A nanobody against a plant Maf-like protein

The nanobody covered a surface of short helical stretches and the loops between them, drawn from both the early and the late part of the chain of a Maf-like protein from fabids. Exposed methionines and other greasy side chains lay there among charged groups. Nothing was measured at the bench, so every structure and outcome here is a computed prediction.

The target sequence was: MSFQIILGSASMARRKILAEMGYEFTILTADIDEKSIRMDKPEELVMVLAEAKADAIISRLQSTSQPDEDAHATLLITADTVVVYEGIIREKPSSKEEAWNFIKGYSGGQAAVIGSVFVTNLKTGKRKGGCCRAEVYFHVIPEEIIDSLIEEGITLDVAGGLMLEHPLISPFVEAVVGTTDTVMGLPKEFTEKLIHEALQLP

The starting nanobody was: QVQLQESGGGLVQAGGSLRLSCAASAAIFRLYDMGWYRQAPGKERAAAAAAGYGGWTWAADSVKGRFTISRDNAKNTVYLQMNSLKPEDTAVYYCAAETDASDPPDYWGQGTQVTVSS

Backbone model:
Amino acid sequence: MSFQIILGSASMARRKILAEMGYEFTILTADIDEKSIRMDKPEELVMVLAEAKADAIISRLQSTSQPDEDAHATLLITADTVVVYEGIIREKPSSKEEAWNFIKGYSGGQAAVIGSVFVTNLKTGKRKGGCCRAEVYFHVIPEEIIDSLIEEGITLDVAGGLMLEHPLISPFVEAVVGTTDTVMGLPKEFTEKLIHEALQLP
Amino acid sequence: QVQLQESGGGLVQAGGSLRLSCAASAAIFRLYDMGWYRQAPGKERAAAAAAGYGGWTWAADSVKGRFTISRDNAKNTVYLQMNSLKPEDTAVYYCAAETDASDPPDYWGQGTQVTVSS
């Protein structure tokens, strides 16, 4: 069956994950004011944000092009991801001191990653989605490792300072409860299920 | 903080080739995902290619087979080799850097013009 996928995210991790699932796709994003969207519950926040991205992208598509009448379904995939520590959403650190404190908190403890995915069938208007949770547990992280991470500065560009792929951090990841693809930004099994539902496949 | 500087744009005849470069001022360049975007006249900016952490690459269908992205982590540089250029490839090409937590990209270059004449 022929269909088209638009990934509504600029995230390289999400591109990689979707490509690993065997899909071809195009990228289209639209700006939203994420900071103006606030929810108490992280699950609600990521779902509202992923839907807001979908709405903005659909609006952009309607202003610039029409779907080909001969094309099969076009699916728009949007997502959002937050890091949660002790019930608090951890955004990008605002300073090296905050980043240090974030990572120190994970040492010998855990952080959660909550991510949403929505799939919108642009031909029918049907939208399905939800969120997934993963928990990342850490061994004790030596303070000199934390110091080195902070000096590099990349942690300021990552929500919660949490970058599991980083060579200085990965040896201290004790376990992931859930899936690493959830941690990286696109839950594979859930996304696959949503794609099949949007196409009404078994 | 990352600063990005594109180079290599210019005027080329259809069927020709250009190589774009993007130099990054980042101590840990190898951990960023790097991408090329382009904005044709009257169009929205669109993703063209990406070179991720760990060697993964991606190219949009419209350029697949013609454009090759590569990166040299030792030189903090990403390249876009553009072959078999068509007039529809005319655009401002932007280098971008992002992490997997970023959407949209955190850092952008100023852009370089590529013009493909028929």
């Amino acid at each position: 069956m022929s269909f088209q996928i638009i990934l509504g995210s600029a995230s390289m991790a999400r591109r990689k994950i979707l490509a690993e699932m065997g899909y071809e796709f195009t990228i289209l994003t639209a700006d939203i004011d994420e900071k103006s969207i606030r929810m108490d519950k992280p699950e609600e926040l990521v779902m509202v944000l992923a839907e807001a991205k979908a709405d903005a992208i659909i609006s952009r598509l309607q202003s610039t092009s029409q779907p080909d009448e001969d094309a099969h379904a076009t699916l728009l995939i949007t997502a959002d991801t937050v890091v949660v520590y002790e019930g608090i959403i951890r955004e990008k650190p605002s300073s090296k001191e905050e980043a240090w404190n974030f990572i120190k908190g994970y040492s010998g403890g855990q952080a959660a990653v909550i991510g949403s995915v929505f799939v919108t069938n642009l031909k029918t208007g049907k939208r399905k989605g939800g969120c997934c949770r993963a928990e990342v547990y850490f061994h004790v992280i030596p303070e000199e490792i934390i110091d080195s991470l902070i000096e590099e500065g990349i942690t300021l560009d990552v929500a919660g300072g949490l970058m599991l792929e980083h060579p200085l951090i990965s040896p201290f990841v004790e376990a992931v409860v859930g899936t690493t693809d959830t941690v990286m930004g696109l839950p594979k099994e859930f996304t696959e299920k949503l794609i099949h539902e949007a196409l009404q496949l078994p | 903080q990352v600063q990005l500087q594109e180079s290599g744009g210019g005027l080329v005849q259809a069927g020709g080739s250009l190589r774009l470069s993007c130099a990054a001022s980042a101590a840990i360049f190898r951990l960023y995902d790097m991408g090329w975007y382009r904005q044709a006249p009257g169009k929205e900016r669109a993703a063209a290619a990406a070179a991720g952490y760990g060697g993964w690459t991606w190219a949009a269908d419209s350029v697949k087979g013609r454009f090759t992205i590569s990166r040299d982590n030792a030189k903090n540089t990403v390249y876009l080799q553009m072959n078999s250029l068509k007039p529809e490839d005319t655009a401002v090409y932007y280098c971008a850097a992002e992490t997997d937590a970023s959407d949209p990209p955190d850092y952008w270059g100023q852009g370089t013009q590529v013009t493909v004449s028929s």

Residues are numbered sequentially along each chain, without an antibody numbering scheme. At the outset, CDR1 lay against the target's Ile154 and Asp157, CDR2 reached from Arg15 and Phe25 to Glu165, and CDR3 ran from Ser9 and Met12 across to Lys92 and Asp157. Each mutant was built on and compared with the reference, meaning the best design up to that point.

Y53L/T99F, in CDR2 and CDR3, was predicted to destabilize the complex severely. The binder's Tyr53 had rested on the target's Glu165, while Thr99 had fitted against Ile154 and Val158 and hydrogen-bonded to the Asp157 backbone. Phenylalanine is bulkier than threonine and has no hydroxyl, but the mutant could not be placed reliably, and neither edit could be blamed alone.

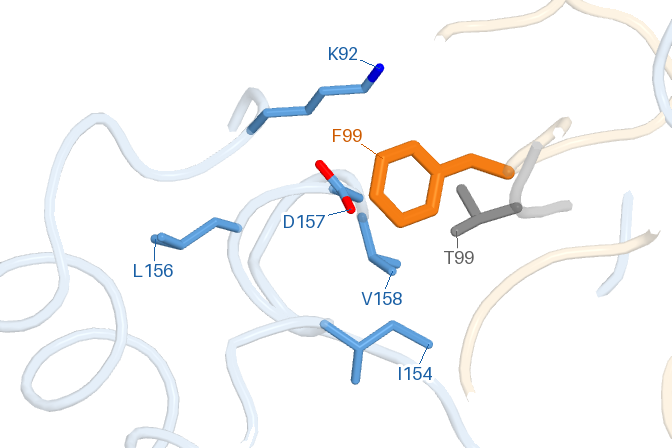
T99F laid onto the earlier pose near the target's Ile154, Asp157 and Val158, with the old side chain gray, the new one orange and target residues blue. Throughout, dashed lines are the polar contacts of just the one model drawn; the text follows the consensus of the predictions, so the two can differ.

With A101T in CDR3, predicted affinity rose. The alanine had made no consistent contact, and the threonine only grazed the target's Ser11 and Met184. Elsewhere, the binder's Tyr53 gained the target's Met163 and Trp56 gained Met12, while Ser102 lost its hydrogen bond to Lys92. A β-branched residue may have steadied the loop, although its own contacts hardly explained the gain. This mutant became the reference.

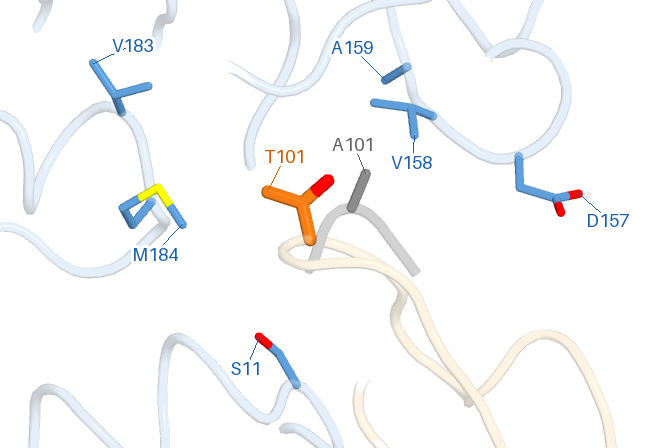
A101T near the target's Ser11, Ala159 and Met184.

E98H, also in CDR3, made the nanobody much less likely to bind, by the model. The glutamate had hydrogen-bonded to the backbone of the target's Met12, and the mutant had no dependable pose. A carboxylate is a good acceptor for backbone amides, and a shorter, mostly neutral histidine probably could not stand in for it.

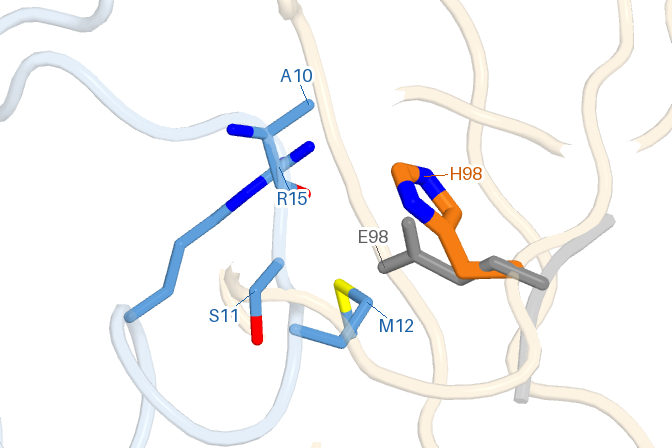
E98H laid onto the earlier pose beside the target's Ser11, Met12 and Arg15.

The CDR3 pair D100Y/S102A was predicted to stabilize the complex. The binder's Asp100 had packed only against the target's Met184, whereas the tyrosine spread over Met163, Glu165 and Met184 and hydrogen-bonded to Glu165 and the Leu164 backbone. An aromatic ring suits methionines, and the edit also removed a negative charge from near Glu165. Position 102 made only glancing contacts before and after. The tyrosine thus looked the likelier cause, though the edits were not separated, and both passed into the new reference.

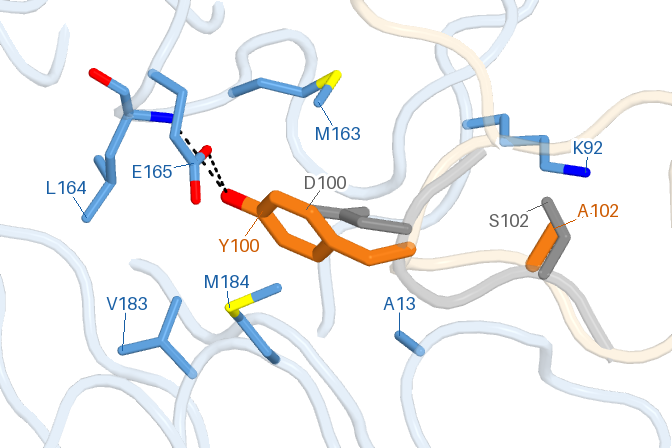
D100Y/S102A with the target's Lys92, Met163, Leu164, Glu165 and Met184.

Predicted affinity fell sharply with W56Q/D106E. In CDR2, the tryptophan had lain against the target's Arg15 and Lys16, as indole rings often do with long basic side chains; the glutamine touched Met12 and Lys16 instead. In CDR3, Glu106 kept both the aspartate's salt bridge to the target's Lys92 and its uneasy closeness to Asp157. That pointed to the missing ring, without proving it.

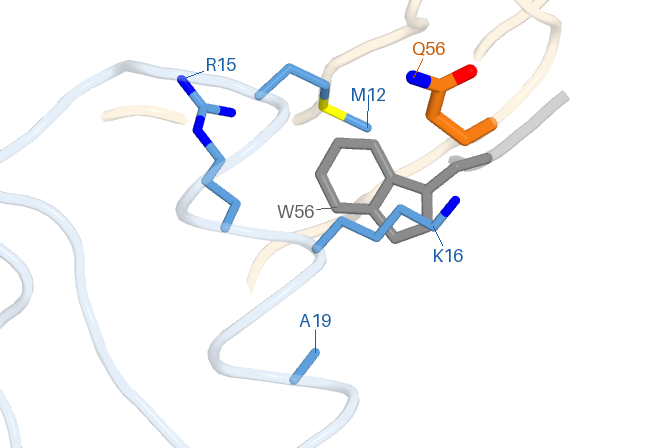
W56Q beside the target's Met12, Arg15 and Lys16.

Y100L had a far lower predicted affinity than the reference. The leucine still touched the target's Glu165 and Met184, and its backbone made hydrogen bonds to Ser11 and Ala13. However, it lacked the tyrosine's contact with Met163 and its bonds to Leu164 and Glu165, and the binder's Thr99 left Met163 as well. Greasiness alone was apparently not enough here.

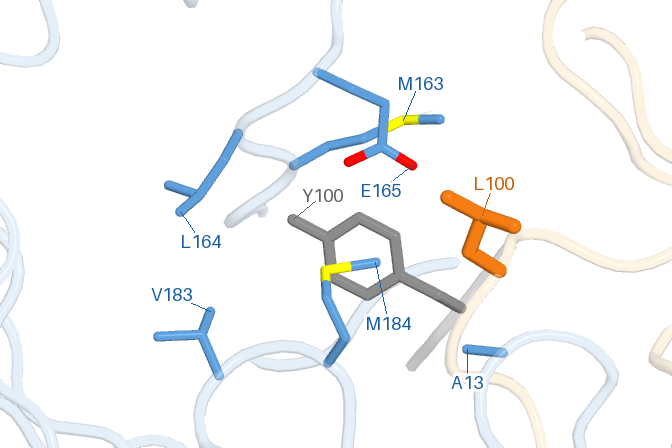
Y100L among the target's Ala13, Met163, Leu164, Glu165 and Met184.

D103I in CDR3 was predicted to destabilize the complex greatly. The aspartate had nestled against the target's Ser9, Ala10 and Ser11, hydrogen-bonding to Ser9 and the Ala10 backbone and forming a salt bridge with Arg14. Isoleucine could supply none of these polar interactions, and no reliable pose emerged.

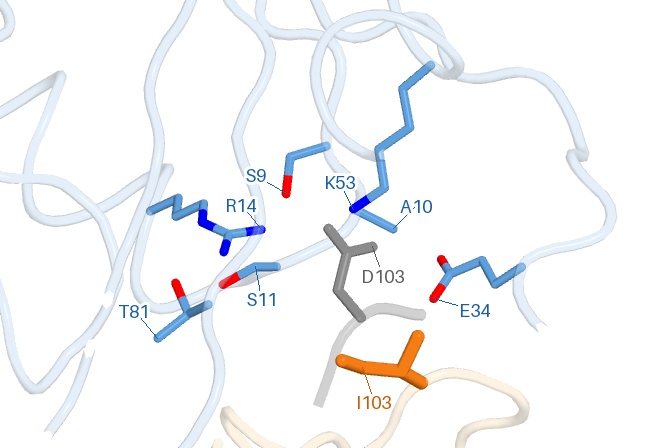
D103I laid onto the earlier pose near the target's Ser9, Ala10, Ser11 and Arg14.

By the model, D103L was much less likely to bind than the reference. Leucine is closer in shape to aspartate, yet it too left the placement uncertain. Together the two mutants suggested that the target's pocket around Ser9 and Arg14 needed the carboxylate itself.

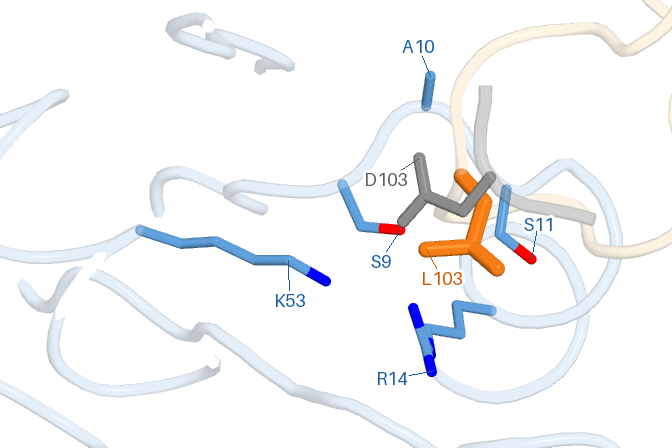
D103L laid onto the earlier pose near the target's Ser9, Ala10, Arg14 and Lys53.

For G35R, at the end of CDR1, predicted affinity dropped steeply. The glycine had just brushed the target's Met12, and the mutant had no trustworthy pose. A long cationic side chain probably found too little room there, and would have brought its charge close to the target's Arg15.

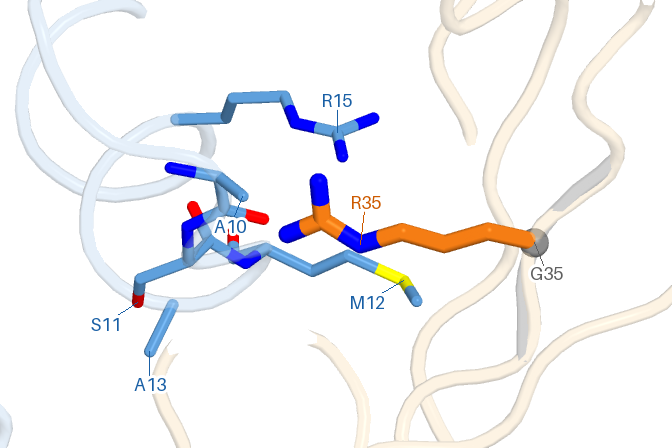
G35R laid onto the earlier pose beside the target's Met12 and Arg15.

Y100S gave a much lower predicted affinity. The serine kept a hydrogen bond to the target's Glu165, but gave up the tyrosine's packing on Met163 and Met184 and its bond to the Leu164 backbone. The neighboring Thr99 and Thr101 also lost their holds on the target's Met163 and Ala159, respectively. A hydroxyl seemed of little use without the ring to carry it across the patch.

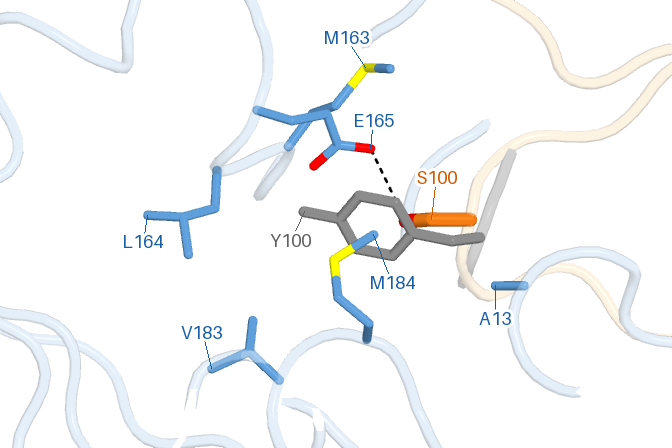
Y100S with the target's Met163, Leu164, Glu165 and Met184.

Y53F in CDR2 made binding more likely, by the model. The tyrosine had been packing on the target's Glu165 without a hydrogen bond; phenylalanine kept that contact and added Met163. Shedding an unused hydroxyl may have let the ring settle against the methionine. The binder's Tyr100 lost its bond to Glu165 and Trp56 left Arg15, so neither contact appeared essential. The edit was carried forward into the reference.

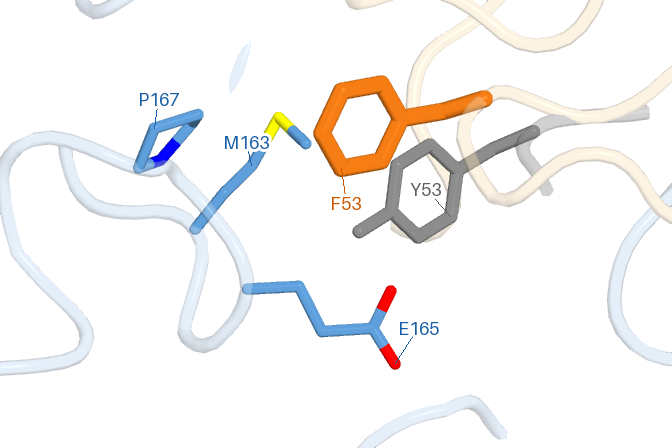
Y53F beside the target's Met163, Glu165 and Pro167.

T99F/Y100D was predicted to be strongly destabilizing. By now the binder's Thr99 was enclosed by the target's Ile154, Asp157, Val158 and Met163, still bonded to the Asp157 backbone, and Tyr100 covered Met163 and Met184. The mutant could not be positioned with confidence. Crowding at 99 and loss of the ring at 100 were both plausible causes.

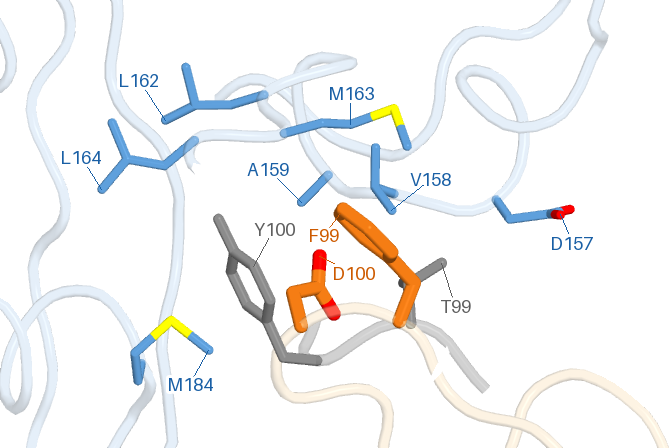
T99F/Y100D near the target's Asp157, Val158, Met163, Leu164 and Met184.

When E98H was made on the current reference, predicted affinity fell a long way. The glutamate had packed on the target's Ser11 and Met12 and bonded to the Met12 backbone, but the histidine made no lasting contact. The whole nanobody shifted, with its Leu31, Tyr32 and Phe53 leaving the target's Ile154, Asp157 and Glu165, respectively. Glu98 therefore seemed to hold the pose in register.

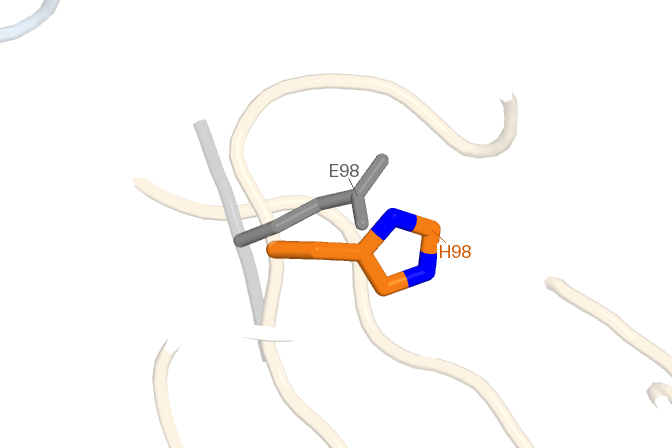
E98H with the old binder laid onto the new pose, where no target residue is close enough to be drawn.

Y32L/Y100F left the nanobody far less likely to bind, by the model. In CDR1, Tyr32 had packed on the target's Ile154 and Asp157 and hydrogen-bonded to the latter, whereas the leucine had no stable partner. Phe100 kept the target's Met184 but lost Met163 and the bond to the Leu164 backbone. Both tyrosines appeared to use their hydroxyls, unlike Tyr53, though the cost could not be divided between them.

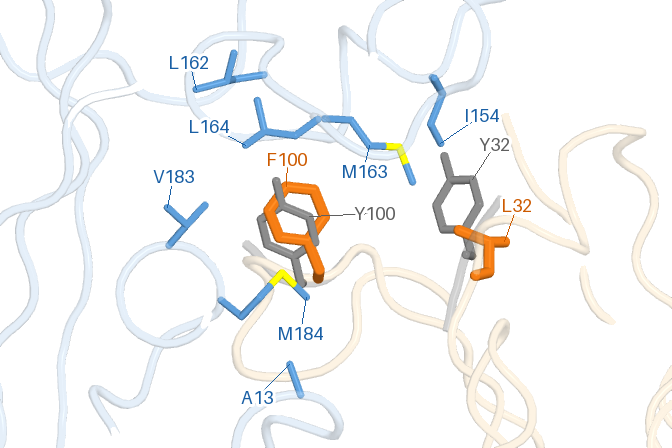
Y32L/Y100F with the target's Ile154, Met163, Leu164 and Met184.

Predicted affinity was much lower for P104L in CDR3. The proline had scarcely touched the target's Ala10, and the leucine gained a contact with Thr29. Next door, however, the binder's Asp103 came away from the target's Ala10 and Ser11, picking up a salt bridge to Lys53 but also approaching the like-charged Glu34. The proline's value probably lay in shaping the loop that presented the aspartate.

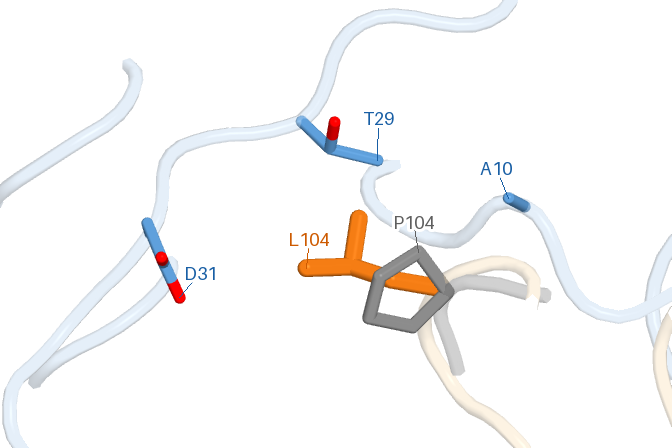
P104L near the target's Ala10, Thr29 and Asp31.

D33Q in CDR1 was predicted to destabilize the complex heavily. The aspartate had packed against the target's Met12, and the mutant yielded no convincing pose. Extra length, or the loss of negative charge near the target's Arg15, might have mattered, but that contact alone did not account for so large an effect.

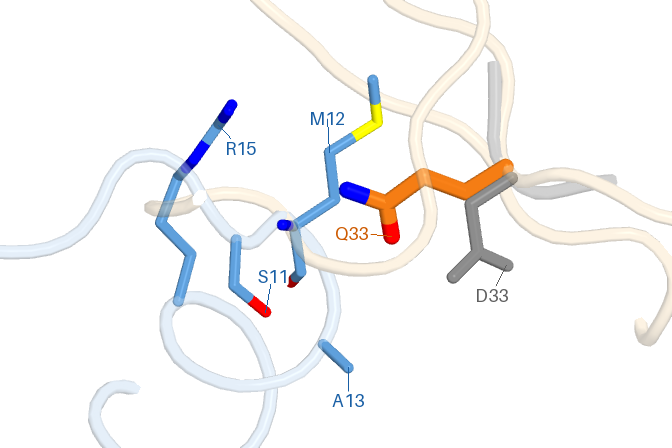
D33Q laid onto the earlier pose beside the target's Met12 and Arg15.

The best design overall carried Y53F/D100Y/A101T/S102A. Its interface was modelled with confidence, and its predicted affinity was far higher than that of the starting nanobody.

Its sequence was: QVQLQESGGGLVQAGGSLRLSCAASAAIFRLYDMGWYRQAPGKERAAAAAAGFGGWTWAADSVKGRFTISRDNAKNTVYLQMNSLKPEDTAVYYCAAETYTADPPDYWGQGTQVTVSS

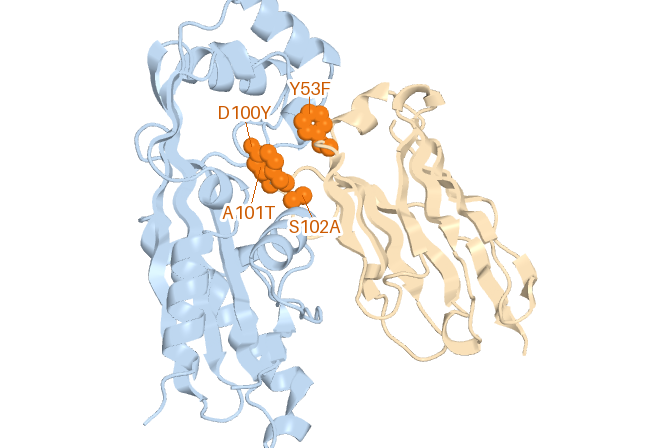
The final complex, with the target pale blue, the binder pale orange and the side chains that differ from the start as orange spheres.

Taken together, the predictions favored a binder with carboxylates facing the early part of the target and aromatic rings facing the later part. The binder's Glu98 anchored the target's Met12 backbone, and Asp103, apparently positioned by Pro104, served Ser9, Ala10 and Arg14. The target's Met163 and Met184 patch was best covered by tyrosine at 100, bonding to the Leu164 backbone, with phenylalanine at 53 and threonine at 101 alongside. Near the target's Met12, the model preferred Asp33 and Gly35 to larger residues. Tyr32 and Thr99 against the target's Ile154 and Asp157, and Trp56 against Met12 and Lys16, also looked worth keeping, although they were changed only in paired edits. The things to avoid were histidine at 98, greasy residues at 103, a smaller side chain at 100, loss of the proline at 104, and added bulk where the binder already lay close to the target.